Side-chain substitutions in a minibinder against a Nostocales protein

Target, from a Nostocales NACHT-NTPase and P-loop NTPases N-terminal domain-containing protein: MAIDVAILTKELVDFLAPIIPFLEETTKRVVAGEAIKRFGTTVWGQAQSLWTKLQPKMEAKPSLQEAVKDLAQDPADEDAQAALRHQLKKLLTEDAILAAEVARFWQEAKLVNVSVIASGNNSVATSGSVSGIINTGDNNTNVMGTK

Starting binder, 94 residues: SIEARILRFMIKIAIENLKFLTSLVGFDDEEVYEDIKKNMKEIENRYKNVAEKAKSDPELREALKELKILYKELKKHFKLFKKKFKEAKEEKNQ

Predicted complex (target, then binder):
């Protein structure tokens, strides 16, 4: 499977940017509670699992650590996001094994998120990525599938 | 088999999250606890559905072997998390 690292990186940064402040402080129980309440168990668990895969590689790259710190202080800062995209793209371009692992993980995460929304589980309603479009019924009008 | 793929991923993420929360000293957030219970119930419902379909689907029966192991592991970690959560709540009520 060919991996478009640029597209992967953009999607990962878009997903992680609002969550990174909580990921940096994740060892504090108050921060963990706030993160789960804000993003939901599913999104937070995915972000944390992704972070665990990336963090050891990021610790070896000071420029990437700096981009993460800058973004954590202001997640909406477009320059900080661009810096993180640049550094993350370099990392994933240099490490094909990591890139493949992260790409596979991300595809599964997106698939799960869609499936959970389609099931009508309200726990997904706190996810920032799907706020505003919530199907609370057990309705057969599934966006993913027409049969 | 896509249903099995989704369930496997959900279980693996849930295990990681439970291990993380169990490692936090004094974690006692009731809203998070309730959200975790909802997630456990969703996984249980999906597991039962896969197990039922596996009765007539050999490929799904094979996938179920791994899912059984993962689901047992998940329940073990949830039990431990509940114990630690209860301990943290009792300590705070002093």
């Amino acid at each position: 499977m060919a991996i478009d690292v640029a597209i992967l990186t953009k999607e990962l940064v878009d997903f992680l940017a609002p969550i990174i402040p909580f990921l940096e402080e994740t060892t504090k129980r108050v921060v963990a509670g706030e993160a789960i309440k804000r993003f939901g168990t599913t999104v937070w668990g995915q972000a944390q699992s992704l972070w665990t895969k990336l963090q050891p590689k990021m610790e070896a790259k000071p420029s990437l650590q700096e981009a993460v710190k800058d973004l954590a202080q202001d997640p909406a800062d477009e320059d900080a996001q661009a810096a993180l995209r640049h550094q993350l793209k370099k990392l994933l371009t240099e490490d094909a094994i990591l890139a493949a692992e992260v790409a596979r993980f991300w595809q599964e995460a997106k698939l799960v998120n869609v499936s959970v929304i389609a099931s009508g589980n309200n726990s997904v309603a706190t996810s920032g990525s799907v706020s505003g479009i919530i199907n609370t019924g057990d309705n057969n009008t599934n966006v993913m599938g027409t049969k | 088999s896509i249903e099995a793929r989704i369930l496997r991923f959900m279980i693996k993420i849930a295990i990681e999250n439970l291990k993380f929360l169990t490692s936090l000293v004094g974690f006692d957030d009731e809203e998070v606890y309730e959200d975790i219970k909802k997630n456990m119930k969703e996984i249980e419902n999906r597991y039962k559905n896969v197990a039922e379909k596996a009765k007539s689907d050999p490929e799904l029966r094979e996938a179920l072997k791994e899912l059984k192991i993962l689901y047992k592991e998940l329940k073990k970690h949830f039990k431990l998390f509940k114990k630690k959560f209860k301990e943290a709540k009792e300590e705070k009520n002093q």

The site was largely helical. The binder's first helix ran from a mostly nonpolar patch around target F105, L111 and V112, past target G45 and S49, to target I36. The following loop met target R29 and K37, and the second helix returned past target T41 to S115. All structures and binding outcomes described here were computed, not measured. Each trial altered the best design so far, called the parent sequence.

In trial 1, R5Y+F9R+N39S was a large predicted loss for binding. Binder F9 had nestled among target Q46, F105, E108, A109 and V112, binder R5 had formed a salt bridge with target E108, and binder N39 had only grazed the surface. The variant could not be placed reliably. A charge in that greasy patch was a plausible cause, though removing the bridge may also have mattered.

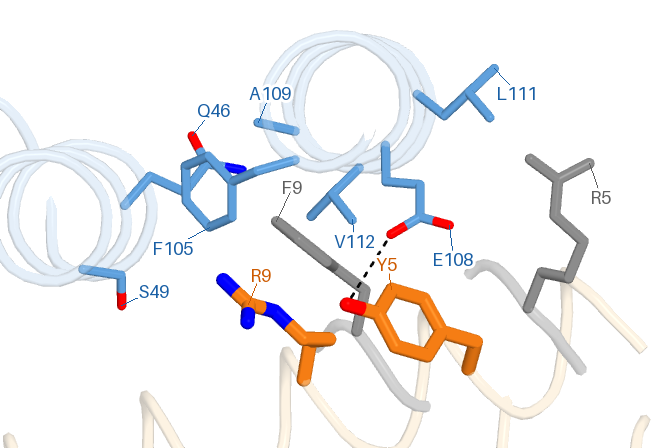
Binder F9R and R5Y are shown near target F105, E108 and V112, with old side chains gray, new ones orange and target residues blue. Dashes in these pictures mark polar contacts in a single prediction; the description keeps to bonds found in a majority of the models.

In trial 2, V25E was an improvement over the parent sequence in predicted binding, and was carried forward. This binder loop position made a backbone hydrogen bond to target R29 both before and after, so the contacts did not explain the gain.

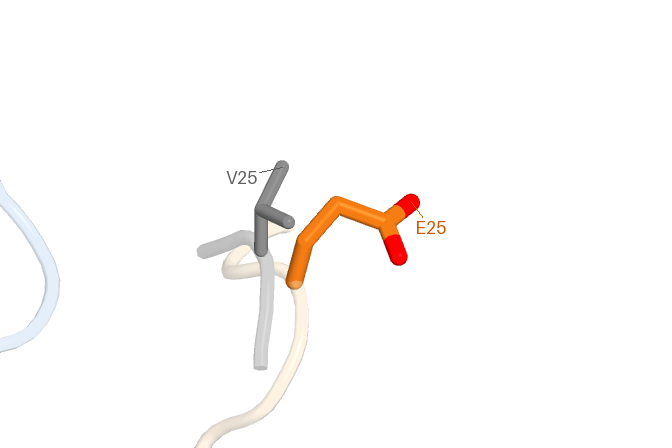
Binder V25E is shown with no target residue close enough to draw.

Trial 3, E25L+K38R+N39E, was worth a look because it improved modelled binding, and all three substitutions were kept. Binder L25 retained the backbone bond to target R29. On the binder's second helix, R38 newly brushed target N121, E39 touched target T41 more lightly than asparagine had, and D35 lost its hydrogen bonds to that threonine. These changes offered no clear reason for the gain, and no single substitution could be credited.

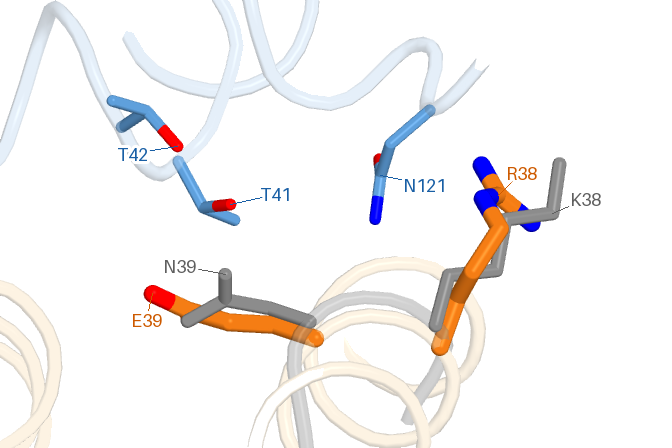
Binder N39E and K38R are shown with target T41, T42 and N121.

In trial 4, the predicted affinity of E31L+E39D+R46Q came out far behind the parent sequence. Binder L31 still rested on target K37, and D39 gained a hydrogen bond to target T41. However, binder R46 had hydrogen-bonded to both the backbone and side chain of target S115, whereas the shorter glutamine made no lasting contact. The bond from binder E42 to target S119 also vanished, suggesting that this end of the interface had loosened.

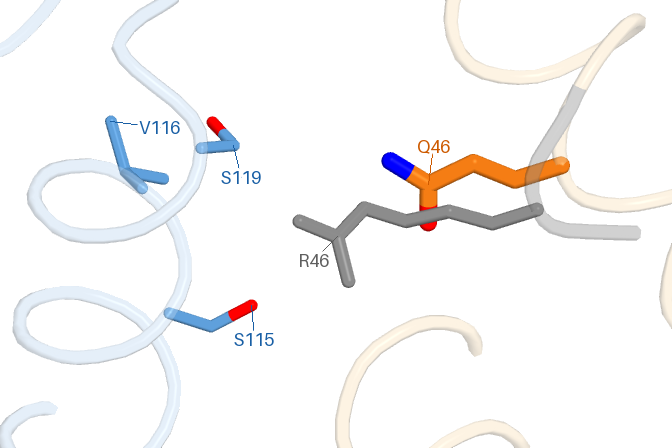
Binder R46Q is shown with target S115, V116 and S119.

In trial 5, S1A+I13L+E16D was a large loss for computed binding. Binder position 1 stayed off the target, and L13 kept isoleucine's partners, target G45, Q46 and F105. Binder D16, one carbon shorter than glutamate, lost the hydrogen bond to target S49, while binder F9 slipped off target Q46. Either the shorter reach or leucine's different branching could have been responsible.

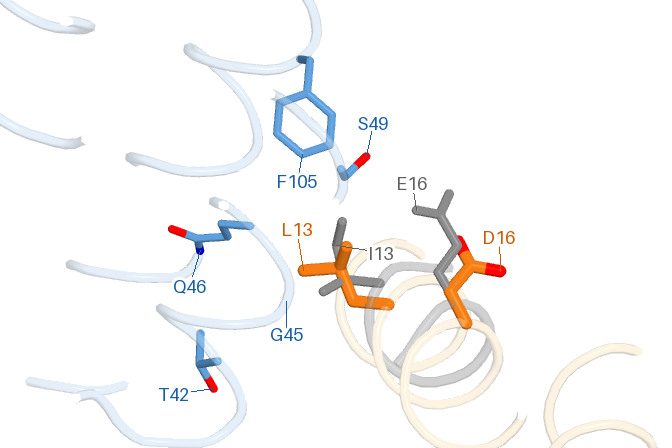
Binder I13L and E16D are shown with target G45, Q46, S49 and F105.

In trial 6, F9K+D29K+E39G was a long step backward in predicted binding, leaving no trustworthy bound arrangement. The binder gave up the F9 ring, and its D29, formerly salt-bridged to target K37, took on a charge likely to repel that lysine. Glycine at binder 39 removed little contact but may have weakened the helix.

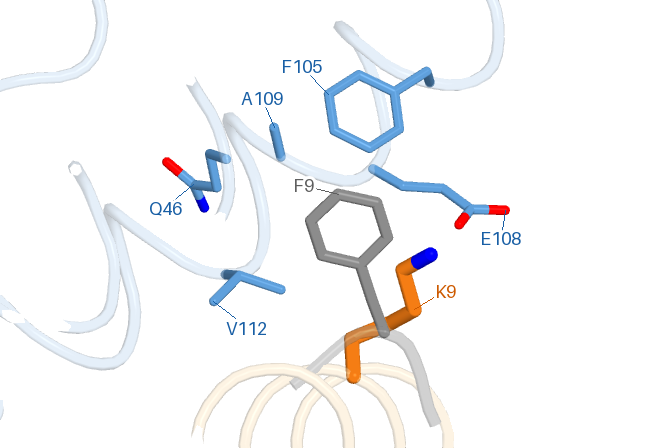
Binder F9K is shown with target Q46, F105, E108, A109 and V112.

Trial 7, F9N+D29Y+E39T, was notable because it severely impaired modelled binding. Again the binder found no dependable placement. The new side chains were all neutral, so added positive charge could not explain this loss. Removal of the binder's F9 ring, its D29 bridge to target K37, or both seemed the likelier cause.

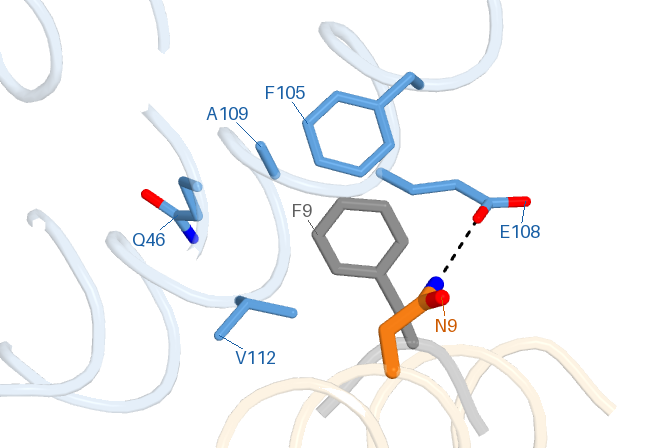
Binder F9N is shown with target Q46, F105, E108, A109 and V112.

In trial 8, the expected affinity of R5K+R46A+K92I fell far behind the parent sequence. Binder K5 kept its charge but not the salt bridge to target E108, a reminder that lysine cannot always stand in for arginine. Binder A46 lost the bonds to target S115, and binder E42 again released target S119. Binder position 92 remained outside the interface.

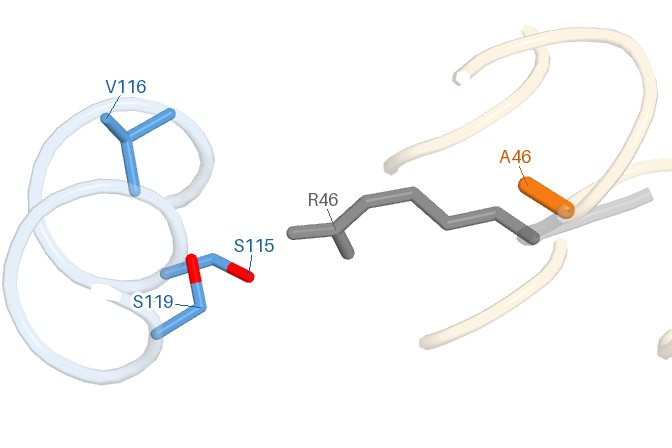
Binder R46A is shown with target S115, V116 and S119.

In trial 9, E3L+E16R+E42Q was predicted to be about binding-neutral, and was not kept. Binder R16 preserved the hydrogen bond to target S49 and added one to target T52, hinting that reach mattered more than charge there. Binder Q42 lost the bond to target S119, and binder position 3 made no steady contact either way. Gains and losses may have cancelled.

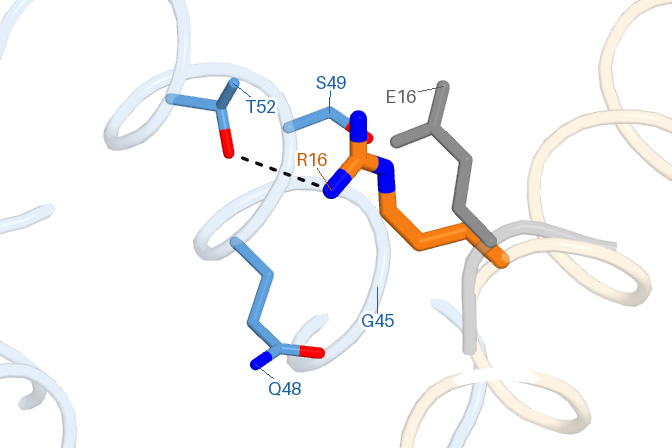
Binder E16R is shown with target G45, Q48, S49 and T52.

In trial 10, I6V+I13V+K92E was a step backward from the parent sequence in computed binding. Binder V6 kept its partners and added target V112, while binder position 92 still had none. Binder V13 held on to target G45 but no longer reached target Q46 or F105, so trimming this side chain was the most visible candidate for the loss.

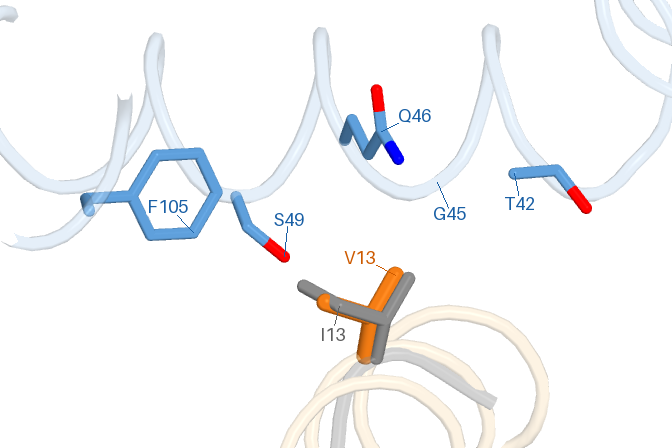
Binder I13V is shown with target G45, Q46 and F105.

Trial 11, I2V+F27I+R46H, deserved attention because it greatly impaired predicted binding. Binder V2 still lay against target L111, but I27 kept only target R29, losing the ring's contact with target G33. Binder H46 did not bond to target S115, the bond from binder E42 to target S119 disappeared, and the binder shifted on the site. Glutamine, alanine and histidine at binder 46 had thus all accompanied large losses, although none was tested alone.

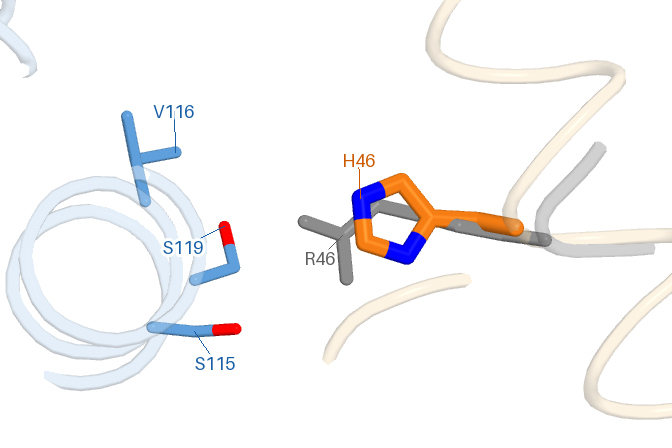
Binder R46H is shown with target S115, V116 and S119.

In trial 12, the modelled affinity of I2E+I11L+D35L came out ahead, and this variant became the parent sequence. Binder D35 had merely skimmed target T41, whereas leucine settled against target I36 and K37, and binder V32 also gained contact with that lysine. Leucine plausibly suited this spot because a lysine's stem, like isoleucine, offers nonpolar surface. Binder E2 still touched target L111 and binder position 11 stayed off the target, but either could have contributed.

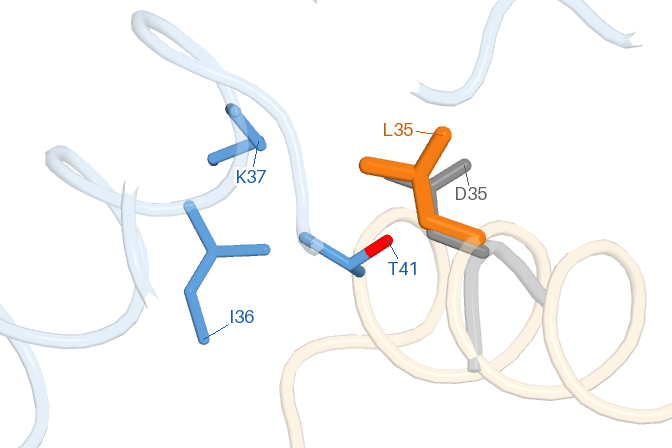
Binder D35L is shown with target I36, K37 and T41.

In trial 13, E2L+F9K+R38S was a large predicted loss for binding. Binder K9 retained only target F105 and V112 among the ring's partners, and binder I6, M10 and I13 lost nonpolar contacts nearby. Binder L2 scarcely reached target L111. A new hydrogen bond from binder S38 to target N121 apparently could not offset the disturbed packing along the first helix.

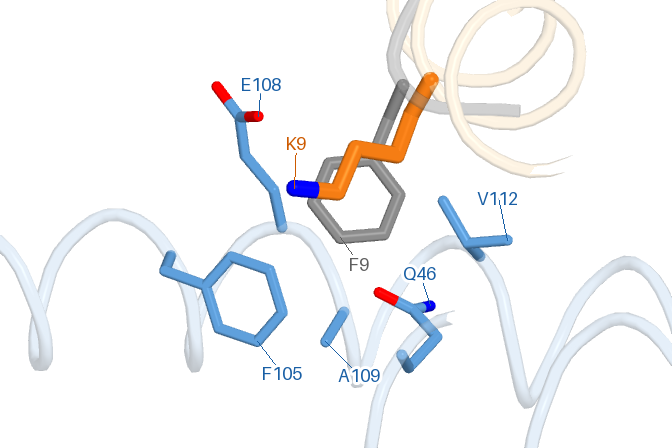
Binder F9K is shown with target Q46, F105, E108, A109 and V112.

In trial 14, E16Q was neither a clear gain nor a loss in computed binding, so the parent sequence stood. The binder's glutamine traded the hydrogen bond to target S49 for one to the backbone of target G45, while still leaning on the serine. Made alone, this substitution suggested that the negative charge was dispensable.

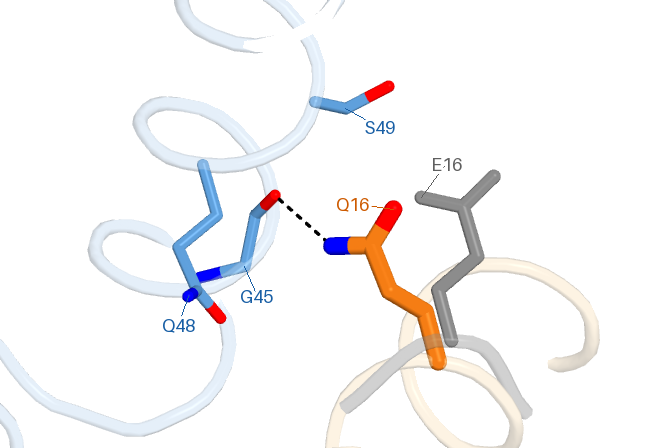
Binder E16Q is shown with target G45, Q48 and S49.

Trial 15, L25W, was worth a look because it hardly moved predicted binding, and it was not adopted. The backbone bond to target R29 persisted, and the large ring found no partner of its own. Binder D29 also came near the like-charged target E34, with no evident net cost.

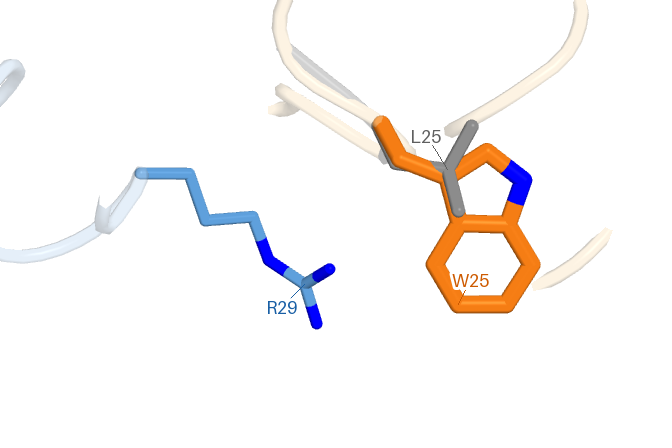
Binder L25W is shown with target R29.

In trial 16, the expected affinity of I13T+F20W+I36N came out behind the parent sequence. Binder W20 kept phenylalanine's contacts and added target W44 and a hydrogen bond to the backbone of target T26. However, the smaller, polar binder T13 left target G45 and only grazed target F105, and binder L24 came off target R29. Binder position 36 stayed marginal. Lost packing may have outweighed what the larger ring added.

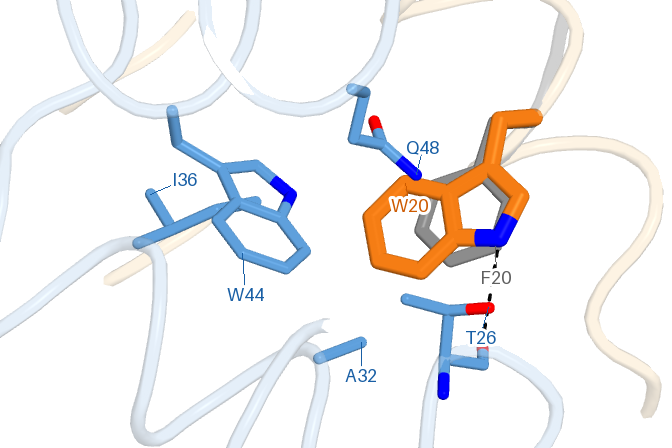
Binder F20W is shown with target T26, A32, I36, W44 and Q48.

The best design came from trial 12. It differed from the start by I2E+I11L+V25L+D35L+K38R+N39E and was predicted to bind far better, with a confidently modelled interface.

Final binder: SEEARILRFMLKIAIENLKFLTSLLGFDDEEVYELIKREMKEIENRYKNVAEKAKSDPELREALKELKILYKELKKHFKLFKKKFKEAKEEKNQ

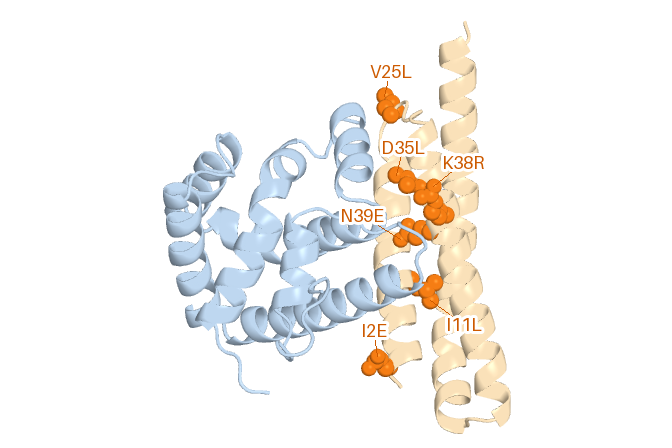
The final complex is shown with the target pale blue, the binder pale orange and side chains that differ from the start as orange spheres.

Overall, the predictions favored a nonpolar face on the binder's first helix, with aromatic F9 against target F105, A109 and V112, and isoleucine at 13 against target G45 and F105. Around it they favored binder R46 bonding to target S115, binder R5 and D29 pairing with target E108 and K37, and binder L35 on target I36 and K37. Binder 16 accepted long polar side chains of differing charge, while binder 25 held target R29 through a backbone bond with every side chain tried.

The predictions disfavored charged or polar residues at binder 9, smaller or differently branched ones at 13, shorter ones at 16 and 46, and loss of either salt bridge. Most of these preferences were inferred from substitutions made together, with the most consistent support for keeping binder F9, I13 and R46.